The binder covers a patch where a strand, a loop and a helix meet on the DUF1659 domain-containing protein of Selenomonas ruminantium AB3002. The surface is largely hydrophobic, bordered by charged side chains and exposed backbone.

Target sequence: MAAVANGSTTELKLMVENGIGKSGQPLYATRSISGISPALTDDDAYDIGKDLASLQSHTLGSVKRINAYTLIEA

Starting nanobody (VHH): QVQLVESGGGLVQAGGSLRLSCAASGNIYSILGVGWYRQTPGSQRELVATILYQDGKYAGNTNYVDSVKGRFTISGDNAKNTVYLQMSSLKPEDTAVYYCNLKGFSGSGGSSENYWGQGTQVTVSS

This is the structural model for those sequences.
Amino acid sequence: MAAVANGSTTELKLMVENGIGKSGQPLYATRSISGISPALTDDDAYDIGKDLASLQSHTLGSVKRINAYTLIEA
Amino acid sequence: QVQLVESGGGLVQAGGSLRLSCAASGNIYSILGVGWYRQTPGSQRELVATILYQDGKYAGNTNYVDSVKGRFTISGDNAKNTVYLQMSSLKPEDTAVYYCNLKGFSGSGGSSENYWGQGTQVTVSS
């Protein structure tokens, strides 16, 4: 018996700089977006992050993409 | 197709007030936020104010360019899918075409999305 993937999900974690910490390090605010199509390209994912940062007049820190798959018996 | 329509511009004397509206229509699956921009001839569009859309509403953080802080207020009406810019204590320097911009993404199509309205003229006479 072999396992196969059954469905996939994509979540983005968008980190935007939001202030300076006590030691001078950047602080980040994180926004998570779930339920995104796995067809999303990495370029579009990064553009979403840039758009969010521009709406806050802040610097984009990073964009993390998390893909998850459910495994089931074939 | 998403369509944005700005309204509420016009001619007003210095010190006066106007409220701009940005009404969105069409299938907007996911919104990051809305910004108001302004432009004079020969210049690039300048950011004026932004409002984040989060948790199904326009209740996120707002940002303003320094020249309008204390005079302009951005807000949203979720039921009407409309964002407003309340402008008070208007100055001749505020004269410009004002554009709204909706930033979002298509969850089903997997793309980033950016929509602009046609613009509305605001003219502030001294």

Nothing here is measured in a laboratory: every structure and every outcome is a computer prediction. Numbering is sequential along each chain, not by an antibody scheme, and residues belong to the binder unless marked as the target's.

At the start, L32 in CDR1 rests on target I48, and the backbones of L32 and Y53 hydrogen-bond to target R31 in the strand. T50, L52 and N63 cover the end of the helix at target L55 and Q56. In CDR3, K103 forms a salt bridge with target D51, and F105 lies against target I33, I36 and I48. Each trial mutates the best design so far, called the parent, and is compared with it.

## Trial 1: Y53E, F105W

Together, Y53E and F105W greatly underperform the parent in silico. The variant has no reliable placement on the target. Tryptophan may be too bulky for the hydrophobic site of F105, but the acid introduced into CDR2 could also be responsible.

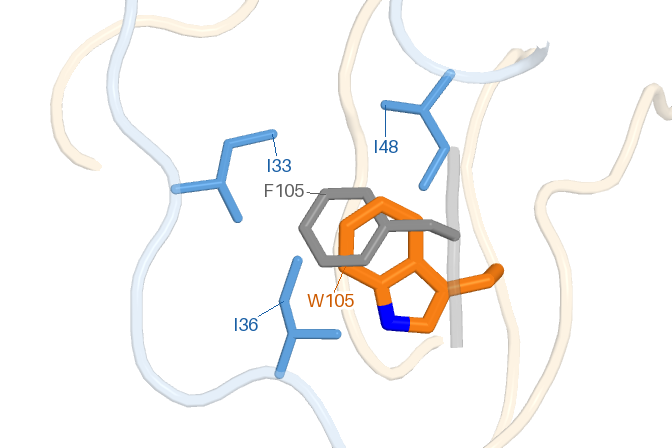
F105W overlaid on the parent's pose near target I33, I36 and I48, with the old side chain gray, the new one orange and target residues blue. In every panel, a dashed line is a polar contact in that particular model; the description keeps to bonds found in a majority of the models.

## Trial 2: I31L, G33S, Y53N

The combination of I31L, G33S and Y53N underperforms by a wide margin in silico. In the parent, I31 grazes target R31, G33 grazes target L55, and Y53 bonds through its backbone. Reshaping CDR1 while removing a ring from CDR2 may disturb these loops, but no dependable complex emerges to show how.

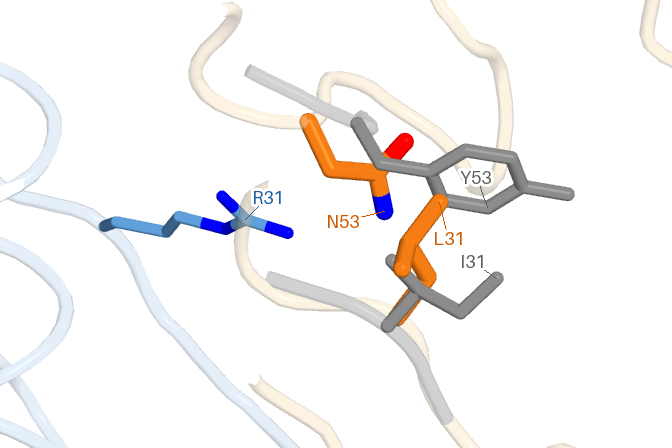
Y53N and I31L overlaid on the parent's pose, with target R31.

## Trial 3: L32F

With L32F, the design heavily underperforms its parent in silico. Leucine sits against target I48, whereas the phenylalanine variant cannot be placed with confidence. A rigid aromatic ring probably fits poorly between the target's strand and helix.

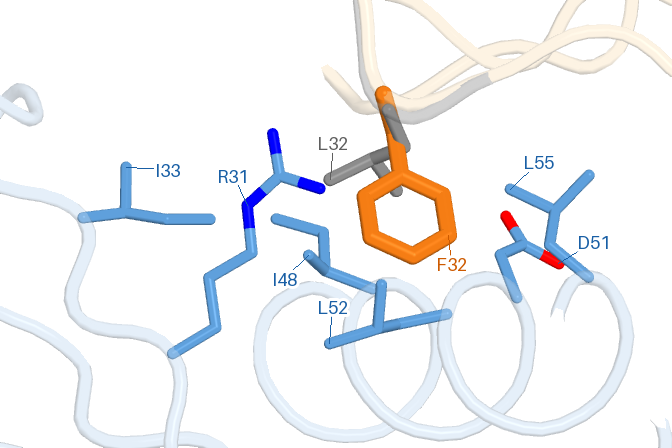
L32F overlaid on the parent's pose, among target R31, I33, I48, D51, L52 and L55.

## Trial 4: L32I

L32I underperforms severely in silico. Isoleucine matches leucine in size and hydrophobicity, yet no trustworthy binding arrangement is predicted. Because it branches closer to the backbone, this result and L32F together suggest that the position needs leucine's particular shape.

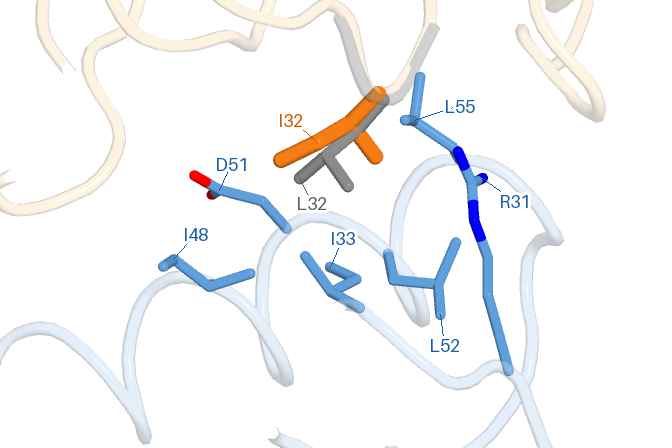
L32I overlaid on the parent's pose, among target R31, I33, I48, D51, L52 and L55.

## Trial 5: S112Y

The CDR3 mutation S112Y outperforms the parent in silico and is carried forward. Serine only skims the helix, while tyrosine lies on target I48 and hydrogen-bonds to target D51. A ring tipped with a hydroxyl plausibly suits these adjacent nonpolar and acidic residues. Meanwhile, L32 moves from target I48 to target L52, and K103 loses its salt bridge.

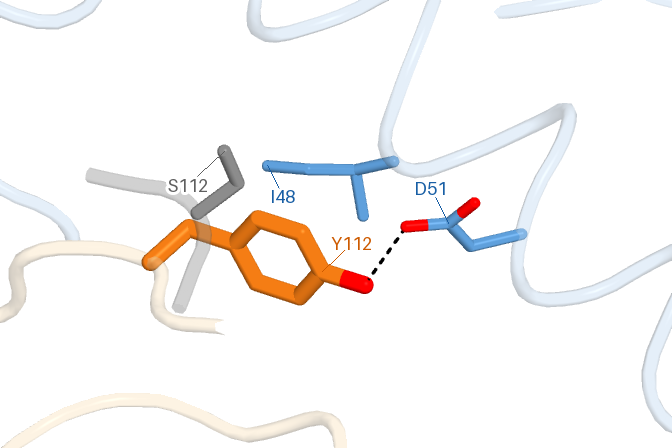
S112Y beside target I48 and D51, with the parent overlaid on the new pose.

## Trial 6: Y53R

In silico, Y53R underperforms the parent. The backbone hydrogen bond from position 53 to target R31 disappears, and arginine only brushes target S32 and I33. The binder shifts: S30 gains a bond to the backbone of target G35, but Y29, I31 and N63 give up hydrogen bonds. The losses apparently outweigh the gains.

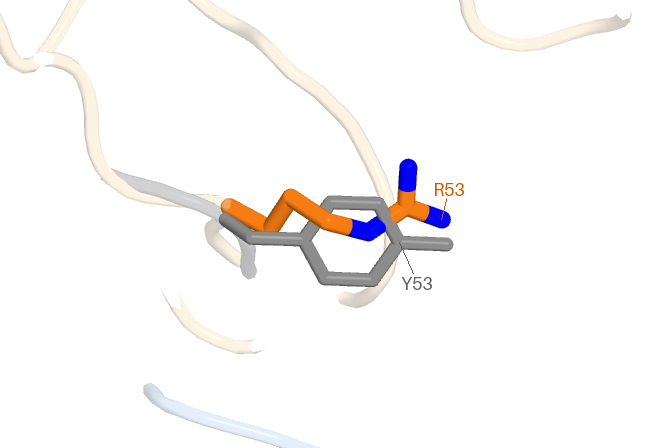
Y53R, with the parent overlaid on the new pose and no target residue near enough to draw.

## Trial 7: Y53R, Q54N, Y112F

A variant carrying Y53R, Q54N and Y112F underperforms in silico. The pose shifts, position 53 again lets go of target R31, and N54 bonds to the backbone of target S32. F112 stays on target I48 but, lacking a hydroxyl, loses the bond to target D51. That loss may contribute, although Y53R already underperforms alone.

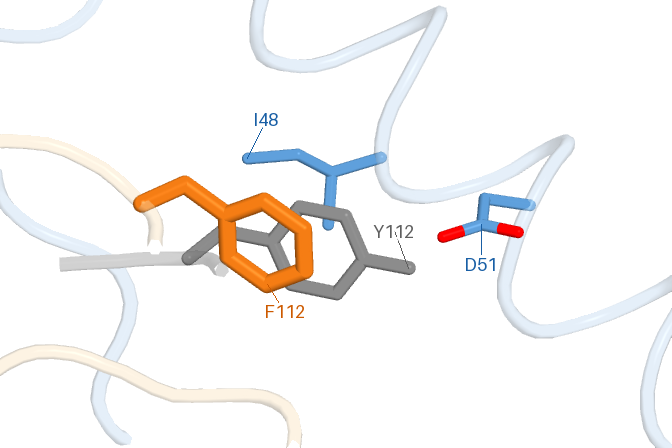
Y112F beside target I48 and D51.

## Trial 8: S30T, L52F, Y112D

S30T, L52F and Y112D jointly underperform by a large margin in silico. No credible complex is predicted. Aspartate removes the ring covering target I48 and would put a negative charge near target D51, a likely penalty. It cannot be separated from the changes at S30, near target I33, and L52, against target Q56.

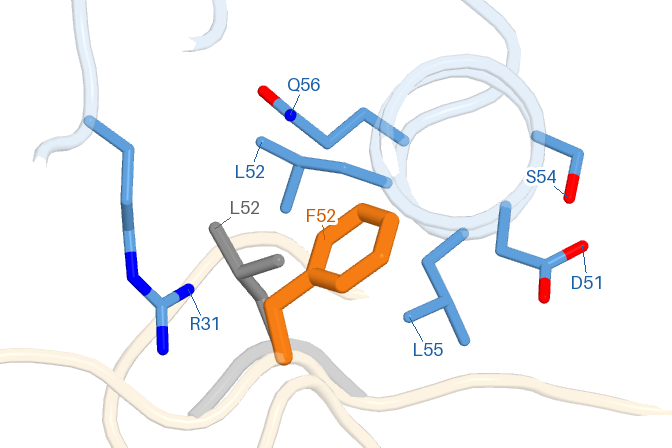
L52F overlaid on the parent's pose, with target R31, D51, L52, S54, L55 and Q56.

## Trial 9: Y53D

The single mutation Y53D greatly underperforms in silico. Aspartate keeps the backbone hydrogen bond to target R31, while G110 in CDR3 loses its backbone pairing with target S37. The local contacts do not explain so large an effect.

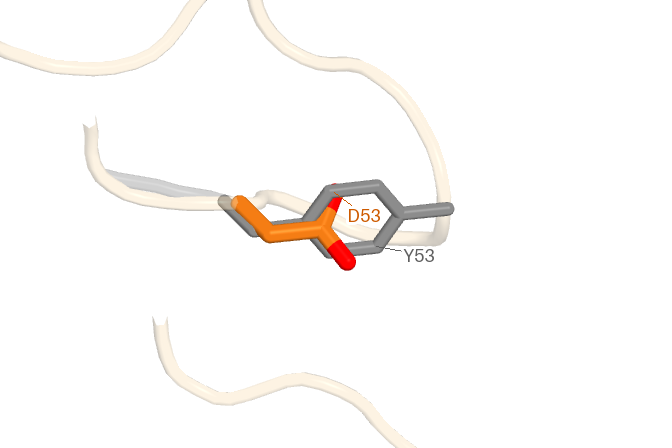
Y53D, with no target residue near enough to draw.

## Trial 10: Q54A, K103R

Pairing Q54A with K103R gives a design that strongly underperforms in silico. Alanine, like glutamine, scarcely reaches target R31. Arginine keeps lysine's contacts with target D51 and L55 and restores the salt bridge, while Y29 loses its bond to the backbone of target S34. These modest changes leave the drop unexplained.

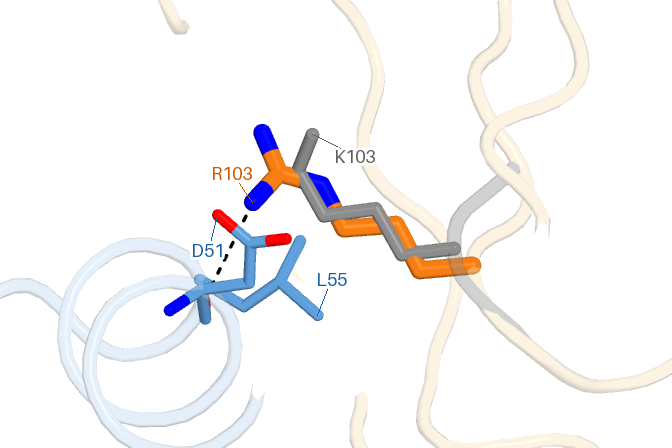
K103R beside target D51 and L55.

## Trial 11: G33A, Y53R, Q54A

Introduced together, G33A, Y53R and Q54A outperform the parent in silico, and all are carried forward. A33 adds a methyl group close to target L52 and L55, while R53 and A54 leave target R31 and lightly touch the strand farther along. The binder shifts, with S30 bonding to the backbone of target G35 and L32 reaching target I36, as Y29, I31 and N63 lose hydrogen bonds.

Y53R alone produces similar contact changes yet underperforms, so one or both alanines may help the binder settle into this position.

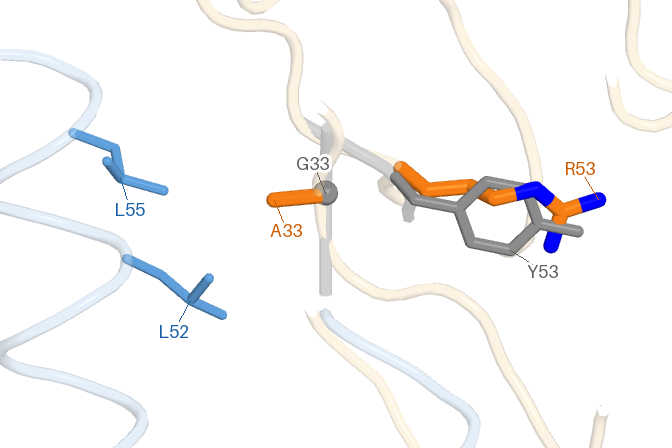
G33A and Y53R with target L52 and L55, the parent overlaid on the new pose.

## Trial 12: L32I, F105Y

The L32I and F105Y variant underperforms sharply in silico. Position 32 trades target I36 for target I48. Y105 bonds to the backbone of target S37 but leaves target L40 and I48, and S30 and T50 lose their bonds to the target backbone. The new polar contact seems a poor exchange for this disruption.

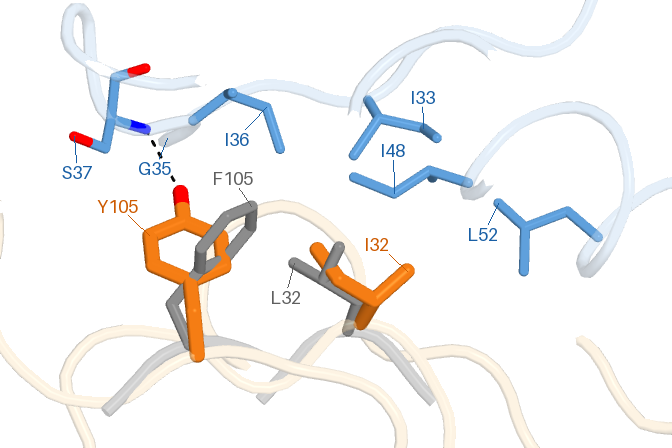
F105Y and L32I among target I33, G35, I36, S37, I48 and L52, with the parent overlaid on the new pose.

## Trial 13: A33K, L52I, F105Y

With A33K, L52I and F105Y, the design greatly underperforms in silico. Its position on the target is unresolved. Lysine would bring a long, charged chain toward target L52 and L55, while the other mutations alter hydrophobic contacts, so any of them could contribute.

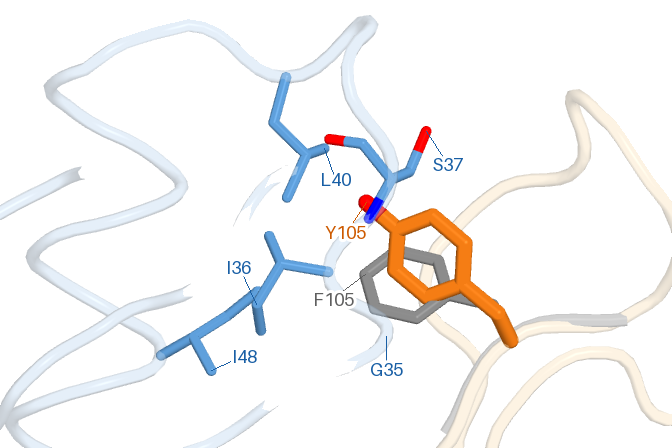
F105Y overlaid on the parent's pose, with target G35, I36, S37, L40 and I48.

## Trial 14: Y29N, S30T

The CDR1 pair Y29N and S30T underperforms in silico. Both original residues lean on target G35. Asparagine makes no lasting contact, and threonine loses serine's hydrogen bond despite retaining a hydroxyl. A looser hold on the target's loop is the likely cause.

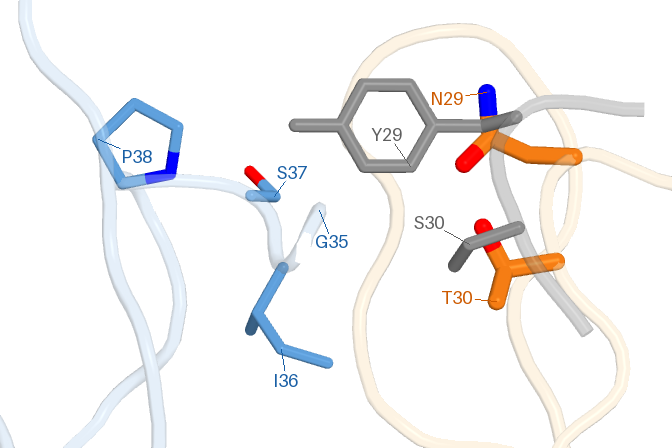
Y29N and S30T beside target G35, I36, S37 and P38.

## Trial 15: F105Y

On its own, F105Y underperforms the parent in silico. The ring remains against target I36 and S37 but loses target L40 and I48, and the backbone of G109 no longer bonds to target S37. The added hydroxyl probably keeps the ring from seating in this nonpolar site.

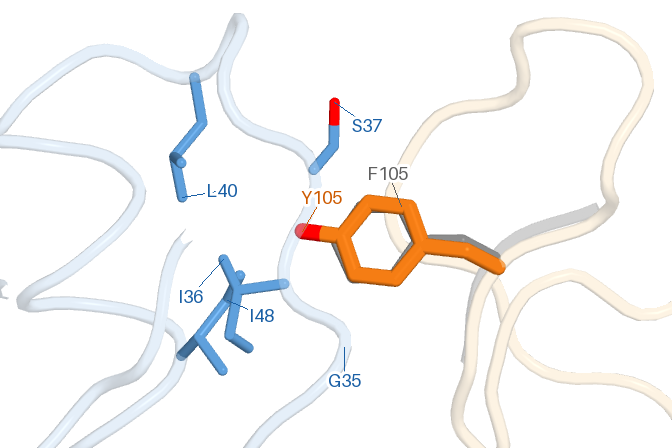
F105Y among target G35, I36, S37, L40 and I48.

## Trial 16: S30Y, L52F

In silico, S30Y combined with L52F underperforms by a wide margin. F52 keeps leucine's contacts and adds target R31 and L55, while Y30 bonds to the backbone of target S34 instead of target G35. However, L32 leaves target I36 and L52, and T50 loses its bond to target L55. The larger side chains appear to gain contacts by displacing their neighbours.

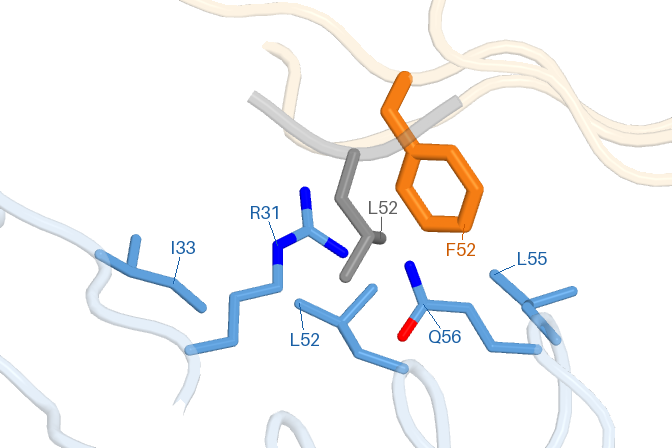
L52F among target R31, I33, L52, L55 and Q56.

## Trial 17: R53M

R53M underperforms its parent in silico. Arginine only grazes target I33, and methionine finds no stable contact. D55 loses its backbone pairing with target S32, and binder L32 and L52 both leave target L52. Position 53 may therefore act indirectly, through the way CDR2 sits.

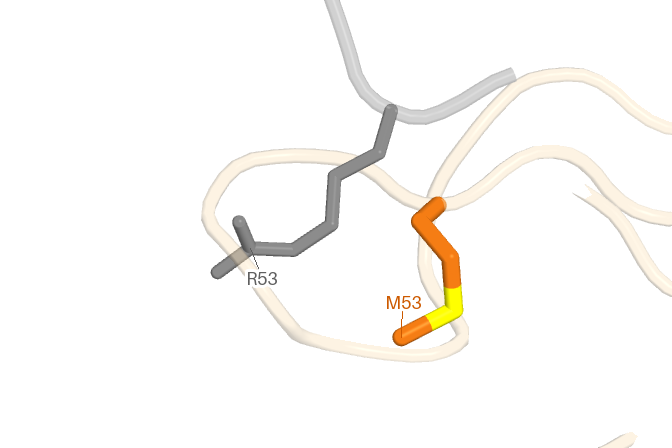
R53M, with no target residue near enough to draw.

## Trial 18: K103R, G110N

The design with K103R and G110N outperforms the parent in silico, and both mutations are kept. Arginine preserves the salt bridge to target D51 and the contact with target L55, and now also rests against the aspartate. N110 lightly touches target S37, A39 and L40. Elsewhere, L32 gains target I33 and T50 bonds to target Q56. Arginine's broad charged group may fit the helix better here, but neither mutation is tested alone, and K103R also belongs to the underperforming pair of trial 10.

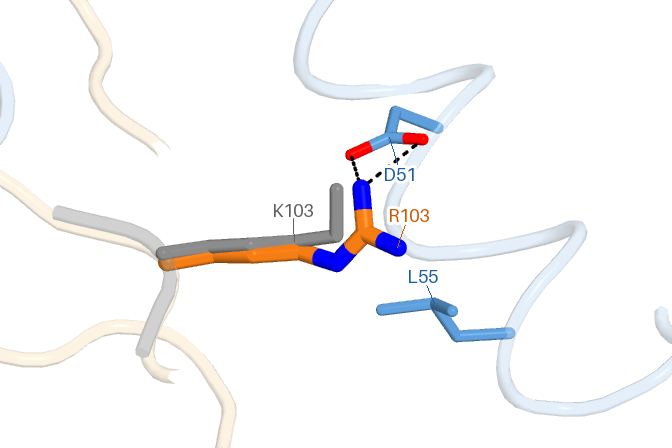
K103R beside target D51 and L55.

## The resulting design

The overall best design comes from trial 18 and carries G33A, Y53R, Q54A, K103R, G110N and S112Y. It far outperforms the starting nanobody in silico, and its interface is predicted with moderate confidence.

Final sequence: QVQLVESGGGLVQAGGSLRLSCAASGNIYSILAVGWYRQTPGSQRELVATILRADGKYAGNTNYVDSVKGRFTISGDNAKNTVYLQMSSLKPEDTAVYYCNLRGFSGSGNSYENYWGQGTQVTVSS

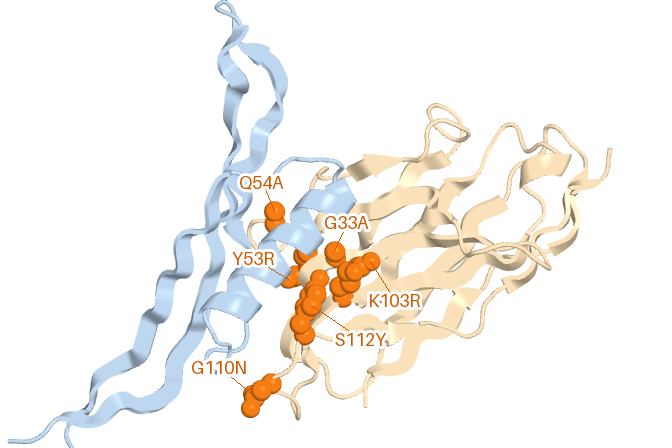
The final complex, with the target pale blue, the binder pale orange and side chains that differ from the start as orange spheres.

## What this target wants from a binder

The predictions favor a closely fitted hydrophobic centre: leucine at position 32 against target I33, I36 and L52, and phenylalanine at 105 against target I36, S37, L40 and I48. Along the helix, they favor tyrosine at 112, spanning target I48 and D51, and a positive charge at 103 facing target D51, with arginine doing best in the company of N110.

Polar contacts secure the rim. S30 bonds to the backbone of target G35 with Y29 alongside, and D55 pairs with target S32. T50, N61, T62 and N63 hydrogen-bond around target L55, Q56 and S57, next to binder L52. A33, R53 and A54 are favored as a set, although they make little direct contact.

The predictions disfavor isoleucine or phenylalanine at 32, tyrosine at 105, and aspartate or methionine at 53. On weaker evidence, from combined mutations only, they also argue against replacing S30 or L52, and against lysine at 33, tryptophan at 105 or aspartate at 112.